# Substitutions in a minibinder against a plant exonuclease domain protein

The target is an exonuclease domain-containing protein from vascular plants (Tracheophyta). Its site spans helices and loops rich in lysine and arginine.

Target sequence: MALGSRVLGSGRGFLSTFSLKRQSYCQASRSDEATPSISPCGAPNHGRFEDLSRRRKPMCLYFTQNRCQYMDSPEHLEKFSHTFPELDPVVLDAARPLPRQPFDKFLVLDLEGKVEILEFPVVLLDAKTLTVVDRFHRFVRPCELKGSRLQAYIAGKYGRWKLERLWEDTAIPFQETLLAFEDWLEQHSLRDPESHLLKNSAFVTCGNWDIKTKIPEQCITSGIPLPSYFCEWINLKDIFLNFYNKRARAKSKAPGMLSMMRSLDMRVQGSHHLGLDDAHNIARIVQKMESDGAVLSITAKRRGNRVEFLFQNRV

Starting 66-residue binder: MKDFEIKDFKTYDEFDDFLDDFLDYFDENNEKEAVKFLRELREYKQENFPELKAYIEELFKKYLKE

All structures and binding effects here are computed predictions, not measurements. Each step modifies the incumbent, the best design so far. Residues numbered above 66 are the target's, and the rest are the binder's unless marked otherwise.

## Step 1: L59F

L59, in helix 3, rests against target K114 and V115. Is the L59F variant a stronger or weaker binder than the start?

Prediction: Neither, about on par, so the start stays. The binder shifts, and the larger ring keeps only the K114 contact.

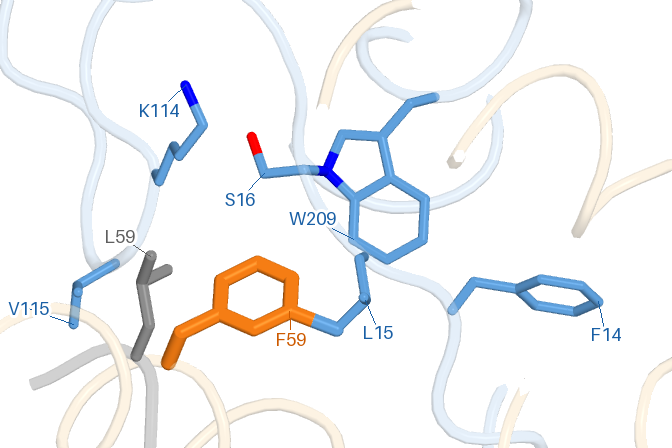
L59F near target K114, V115 and W209, with the old side chain gray, the new orange and target residues blue. In every panel, a dashed line is a polar contact in that particular model; the text goes by what most predictions agree on, which may be fewer bonds.

## Step 2: L52Y

Loop residue L52 grazes target G156. How would L52Y change engagement?

Prediction: It strengthens engagement and is kept. Y52 finds no steady partner, so the benefit may be indirect: the binder shifts, bringing Y12 against K157 and L23 against W209.

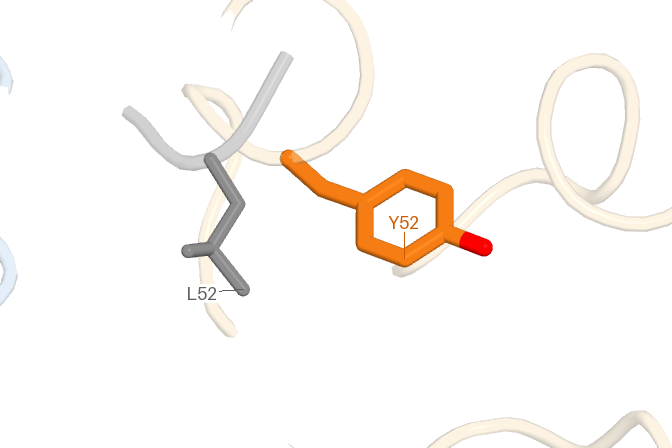
L52Y, with the old binder overlaid on the new pose.

## Step 3: L59F

With Y52 in place, L59 still touches K114 and V115. Would L59F now bind more weakly or more strongly?

Prediction: More weakly, most likely. The binder sits differently and F59 has no stable contact. The same substitution apparently depends on its background.

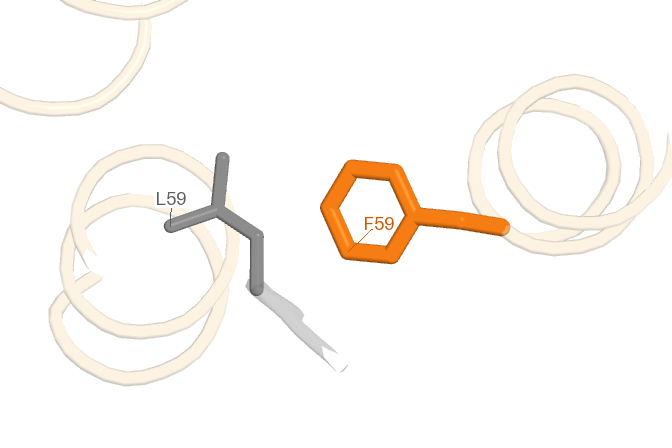
L59F, with the old binder overlaid on the new pose.

## Step 4: D3L+D17N+L23E+E28A

D3 hydrogen-bonds to S252, and D17 to H272 and H273. L23 touches K114 and W209, while E28 pairs with R314. Would these substitutions raise or lower binding?

Prediction: Lower it sharply. No reliable pose emerges, so contacts cannot explain the loss.

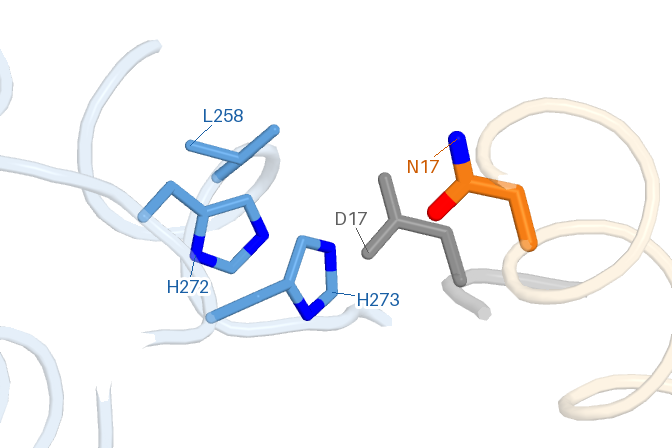
D17N overlaid on the earlier pose, near target L258, H272 and H273.

## Step 5: D16E+E28D+Q46L+A54G

In helix 1, D16 pairs with K114 and K157 but lies near acidic E112, and E28 pairs with R314. Q46 and A54 lack steady contacts. What is this set's effect?

Prediction: Favourable, and all four are kept. E16 bridges K157 and R160, D28 pairs with K212, and Y55 gains a hydrogen bond to K114's backbone. Glutamate's reach or glycine's flexibility may help, but no substitution is isolated.

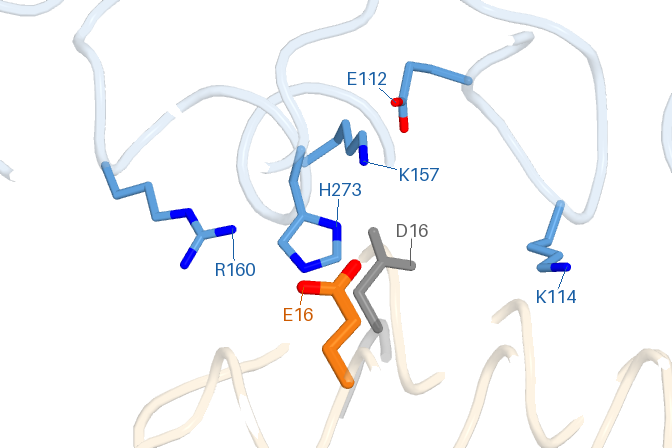
D16E among target E112, K114, K157, R160 and H273.

## Step 6: F4H+D27Q+Y55F+K61E

Y55, in helix 3, nestles among G113, K114, L118, Y153, G156 and K157. D27 pairs with K212, K61 sits near R149, and F4 has no steady partner. What outcome should we expect?

Prediction: Likely much impaired. E61 gains a salt bridge to R149, but Q27 loses K212 and F55 retains only Y153. Losing the acid and the tyrosine hydroxyl plausibly outweighs the new pairing.

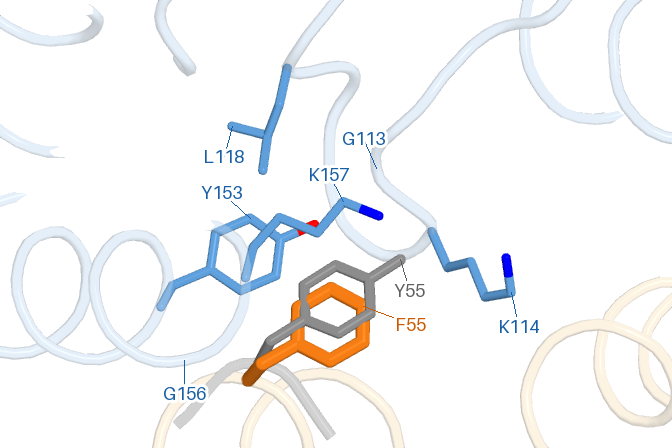
Y55F among target G113, K114, L118 and Y153.

## Step 7: D3K+D17S+E58V+L59W

D3 grazes K253, D17 bonds to H272 and H273, E58 pairs with R149, and L59 touches K114. Is this variant stronger or weaker?

Prediction: Weaker. S17 keeps both histidine bonds and W59 keeps K114, but V58 cannot pair with R149. Shedding so much negative charge may suit this basic site poorly.

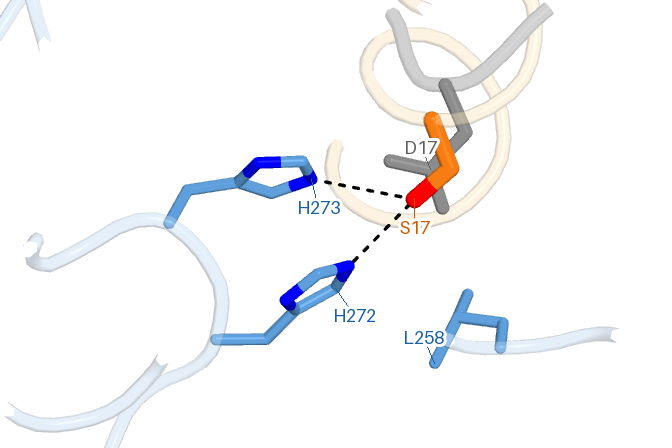
D17S beside target L258, H272 and H273.

## Step 8: K2T+D27T+G54Y+Y63T

D27 holds K212 and T213, G54 grazes A152 and Y153, and Y63 hydrogen-bonds to W209. K2 has no steady partner. How would engagement change?

Prediction: It weakens greatly. T27 keeps hydrogen bonds without the salt bridge, Y54 meets R149, and T63 loses W209. Any of these could contribute.

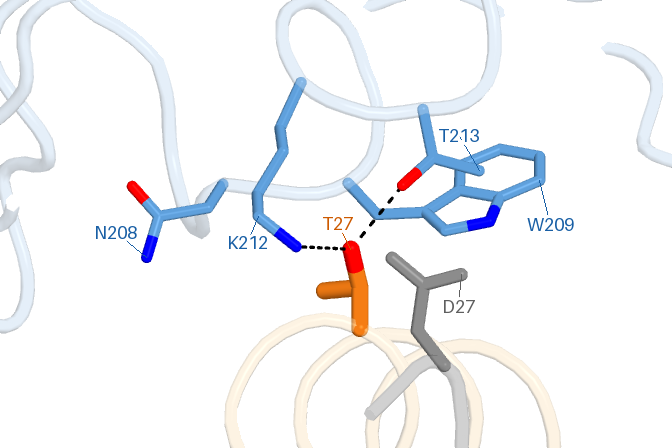
D27T beside target W209, K212 and T213.

## Step 9: K2L+D17S+Y55R+Y63R

Besides K2 and the histidine-bound D17, this set replaces the tyrosines bonded to K114 and W209. Would binding be weaker or stronger?

Prediction: Far weaker, most likely. Neither arginine finds a steady contact, perhaps because nearby target lysines repel them.

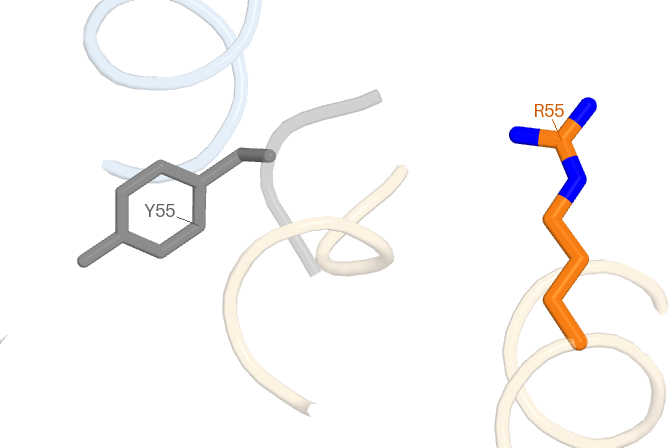
Y55R, with the old binder overlaid on the new pose.

## Step 10: E16D+E31D+Y52P+G54A

E16 bridges K157 and R160, while loop residues E31, Y52 and G54 make little or no contact. Would these substitutions raise or lower binding?

Prediction: Lower it greatly. The binder docks differently, and D16 holds H273 without either salt bridge. A shorter acid or a stiffer loop could be responsible.

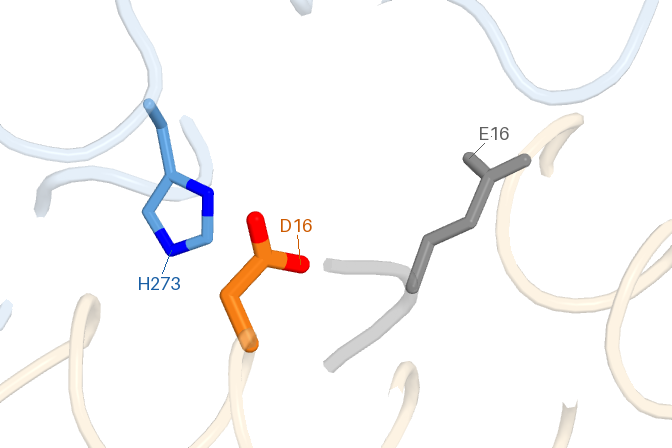
E16D near target H273, with the old binder overlaid on the new pose.

## Step 11: I56L

I56, in helix 3, makes no lasting target contact. What is the effect of I56L?

Prediction: Unfavourable. L56 makes none either, yet the pose changes. Altered packing within the binder is one possible cause.

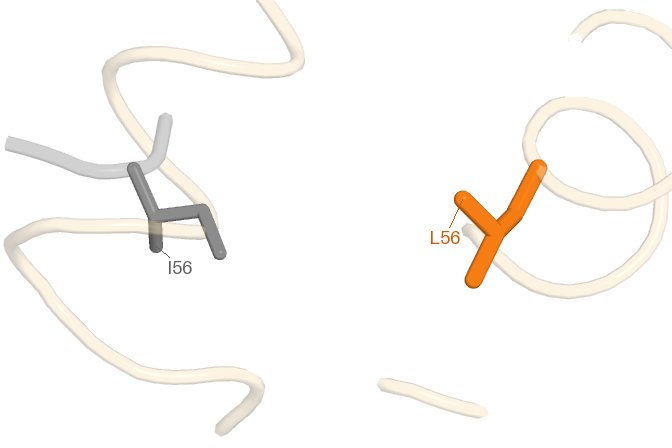
I56L, with the old binder overlaid on the new pose.

## Step 12: D17S

D17, in helix 1, touches L258 and bonds to H272 and H273. What should we expect from D17S alone?

Prediction: Likely improved, giving a new incumbent. S17 retains only L258, while D3 gains a bond to K253's backbone and D24 to W209's. A smaller side chain may let the binder settle better, a benefit apparently masked in steps 7 and 9.

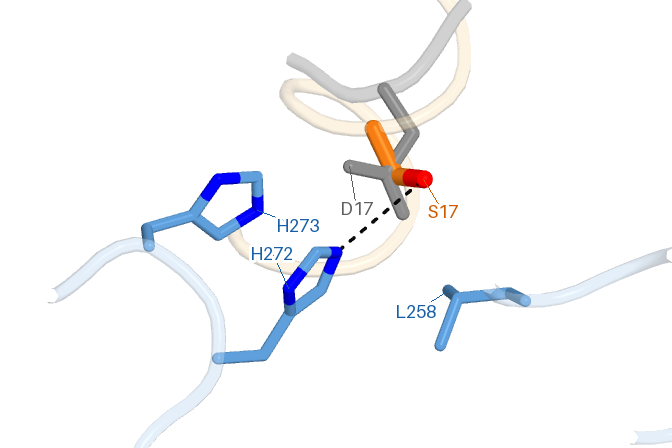
D17S beside target L258, H272 and H273.

## Step 13: L23Y

L23, in helix 1, now only brushes K114. Is L23Y stronger or weaker than the incumbent?

Prediction: Much weaker. Y23 lies against K114, but D20 and Y55 stop doing so, suggesting that the ring displaces more useful contacts.

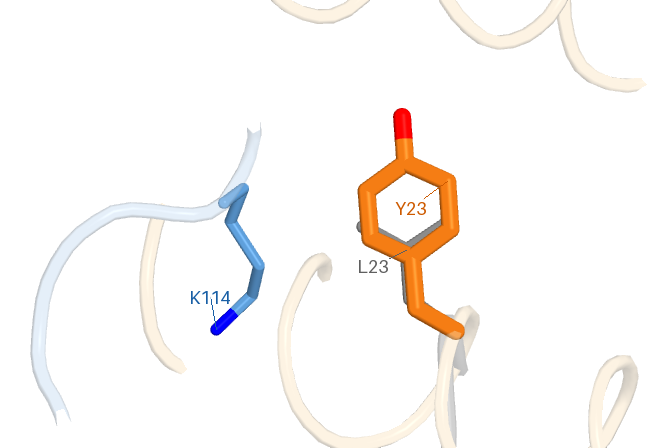
L23Y beside target K114.

## Step 14: G54W

G54, in the loop before helix 3, lightly touches A152 and Y153. How would G54W change engagement?

Prediction: It weakens engagement greatly. W54 contacts V115, L145, R149 and Y153, but Y55 loses G113 and L118. The added bulk seems to unseat its neighbour.

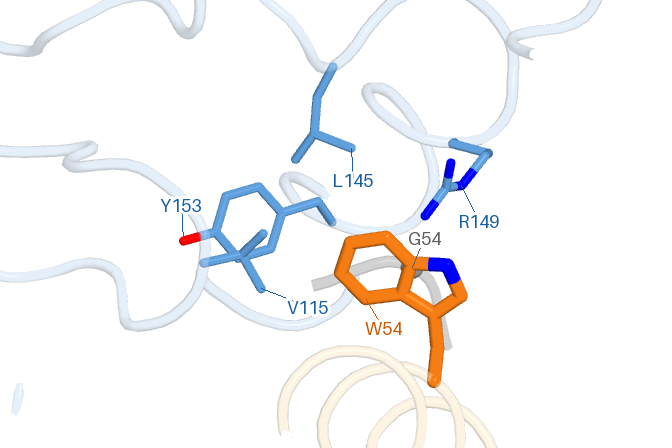
G54W near target V115, L145, R149 and Y153, with the old binder overlaid on the new pose.

## Step 15: Y12D

Y12, in helix 1, lies against R160. Would Y12D bind more weakly or more strongly?

Prediction: Far more weakly, most likely. D12 forms a salt bridge with R160, yet Y55 loses packing against G113, K114 and L118. The ring at 12 may position the binder in a way that charge cannot.

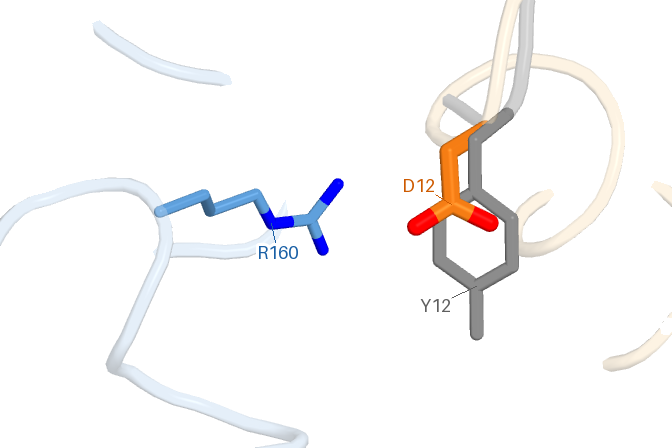
Y12D beside target R160.

## Step 16: S17Q

S17 rests against L258. Would S17Q raise or lower binding?

Prediction: Lower it, most likely. Q17 also touches L258, so contacts offer no explanation, though a preference for small size would fit.

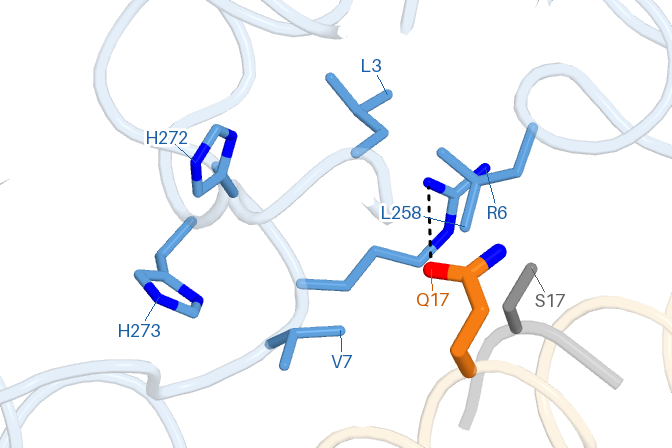
S17Q near target L258, H272 and H273.

## Step 17: Y12A+D27A+K62M+Y63R

Y12 touches R160, D27 pairs with K212, K62 holds E217 and K114's backbone, and Y63 bonds to W209. What is the effect of replacing all four?

Prediction: Strongly unfavourable. R63 picks up E217 but lies near positive K214, while the original interactions largely disappear. Their combined loss probably matters.

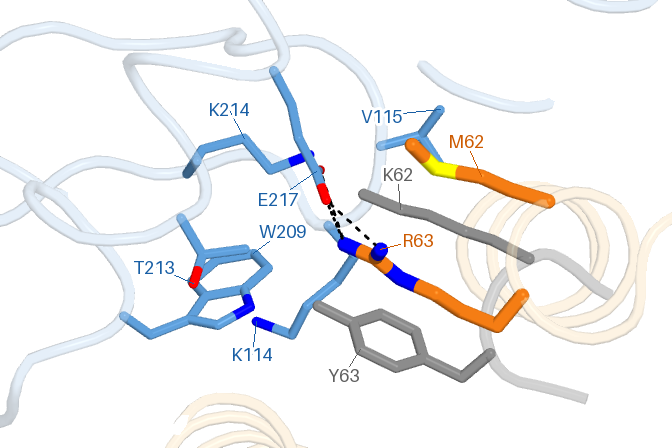
K62M+Y63R near target K114, V115, W209, K214 and E217.

## What this target wants

The best design comes from step 12 and carries D16E+D17S+E28D+Q46L+L52Y+A54G. It is predicted to bind far better than the start, with a confidently modelled interface.

Final sequence: MKDFEIKDFKTYDEFESFLDDFLDYFDDNNEKEAVKFLRELREYKLENFPEYKGYIEELFKKYLKE

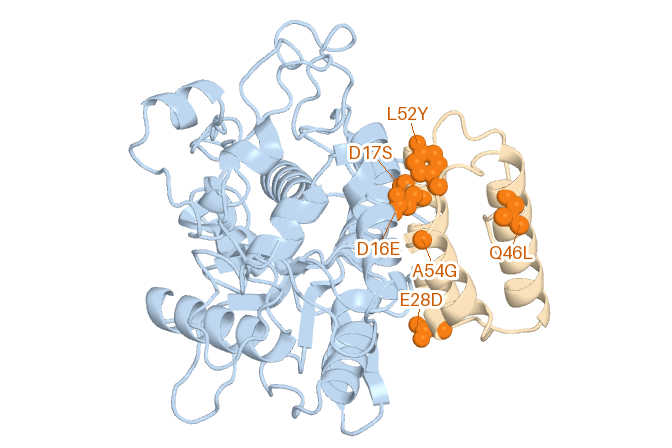
The final complex, with the target pale blue, the binder pale orange and substituted side chains as orange spheres.

The predictions favour an acidic helix 1 facing the target's positive charges: D13 and E16 at R160, E16 also at K157, D20 at K114, D21 and D24 at K237, and D27 and D28 at K212. Acid is not preferred everywhere, since tyrosine at 12 and small serine at 17 each outperform aspartate.

In helix 3, the favoured design seats Y55 between the target's K114 loop and Y153 helix. It is supported by acidic E58 at R149, leucine at 59, basic K62 at E217 and Y63 bonding to W209. In the preceding loop, the predictions favour tyrosine at 52 and glycine over tryptophan at 54.

They argue against aromatic bulk at 23, 54 or 59, glutamine at 17, and even leucine at 56. Above all, they disfavour new contacts gained at the expense of Y55, whose loosening accompanies most of the large predicted losses.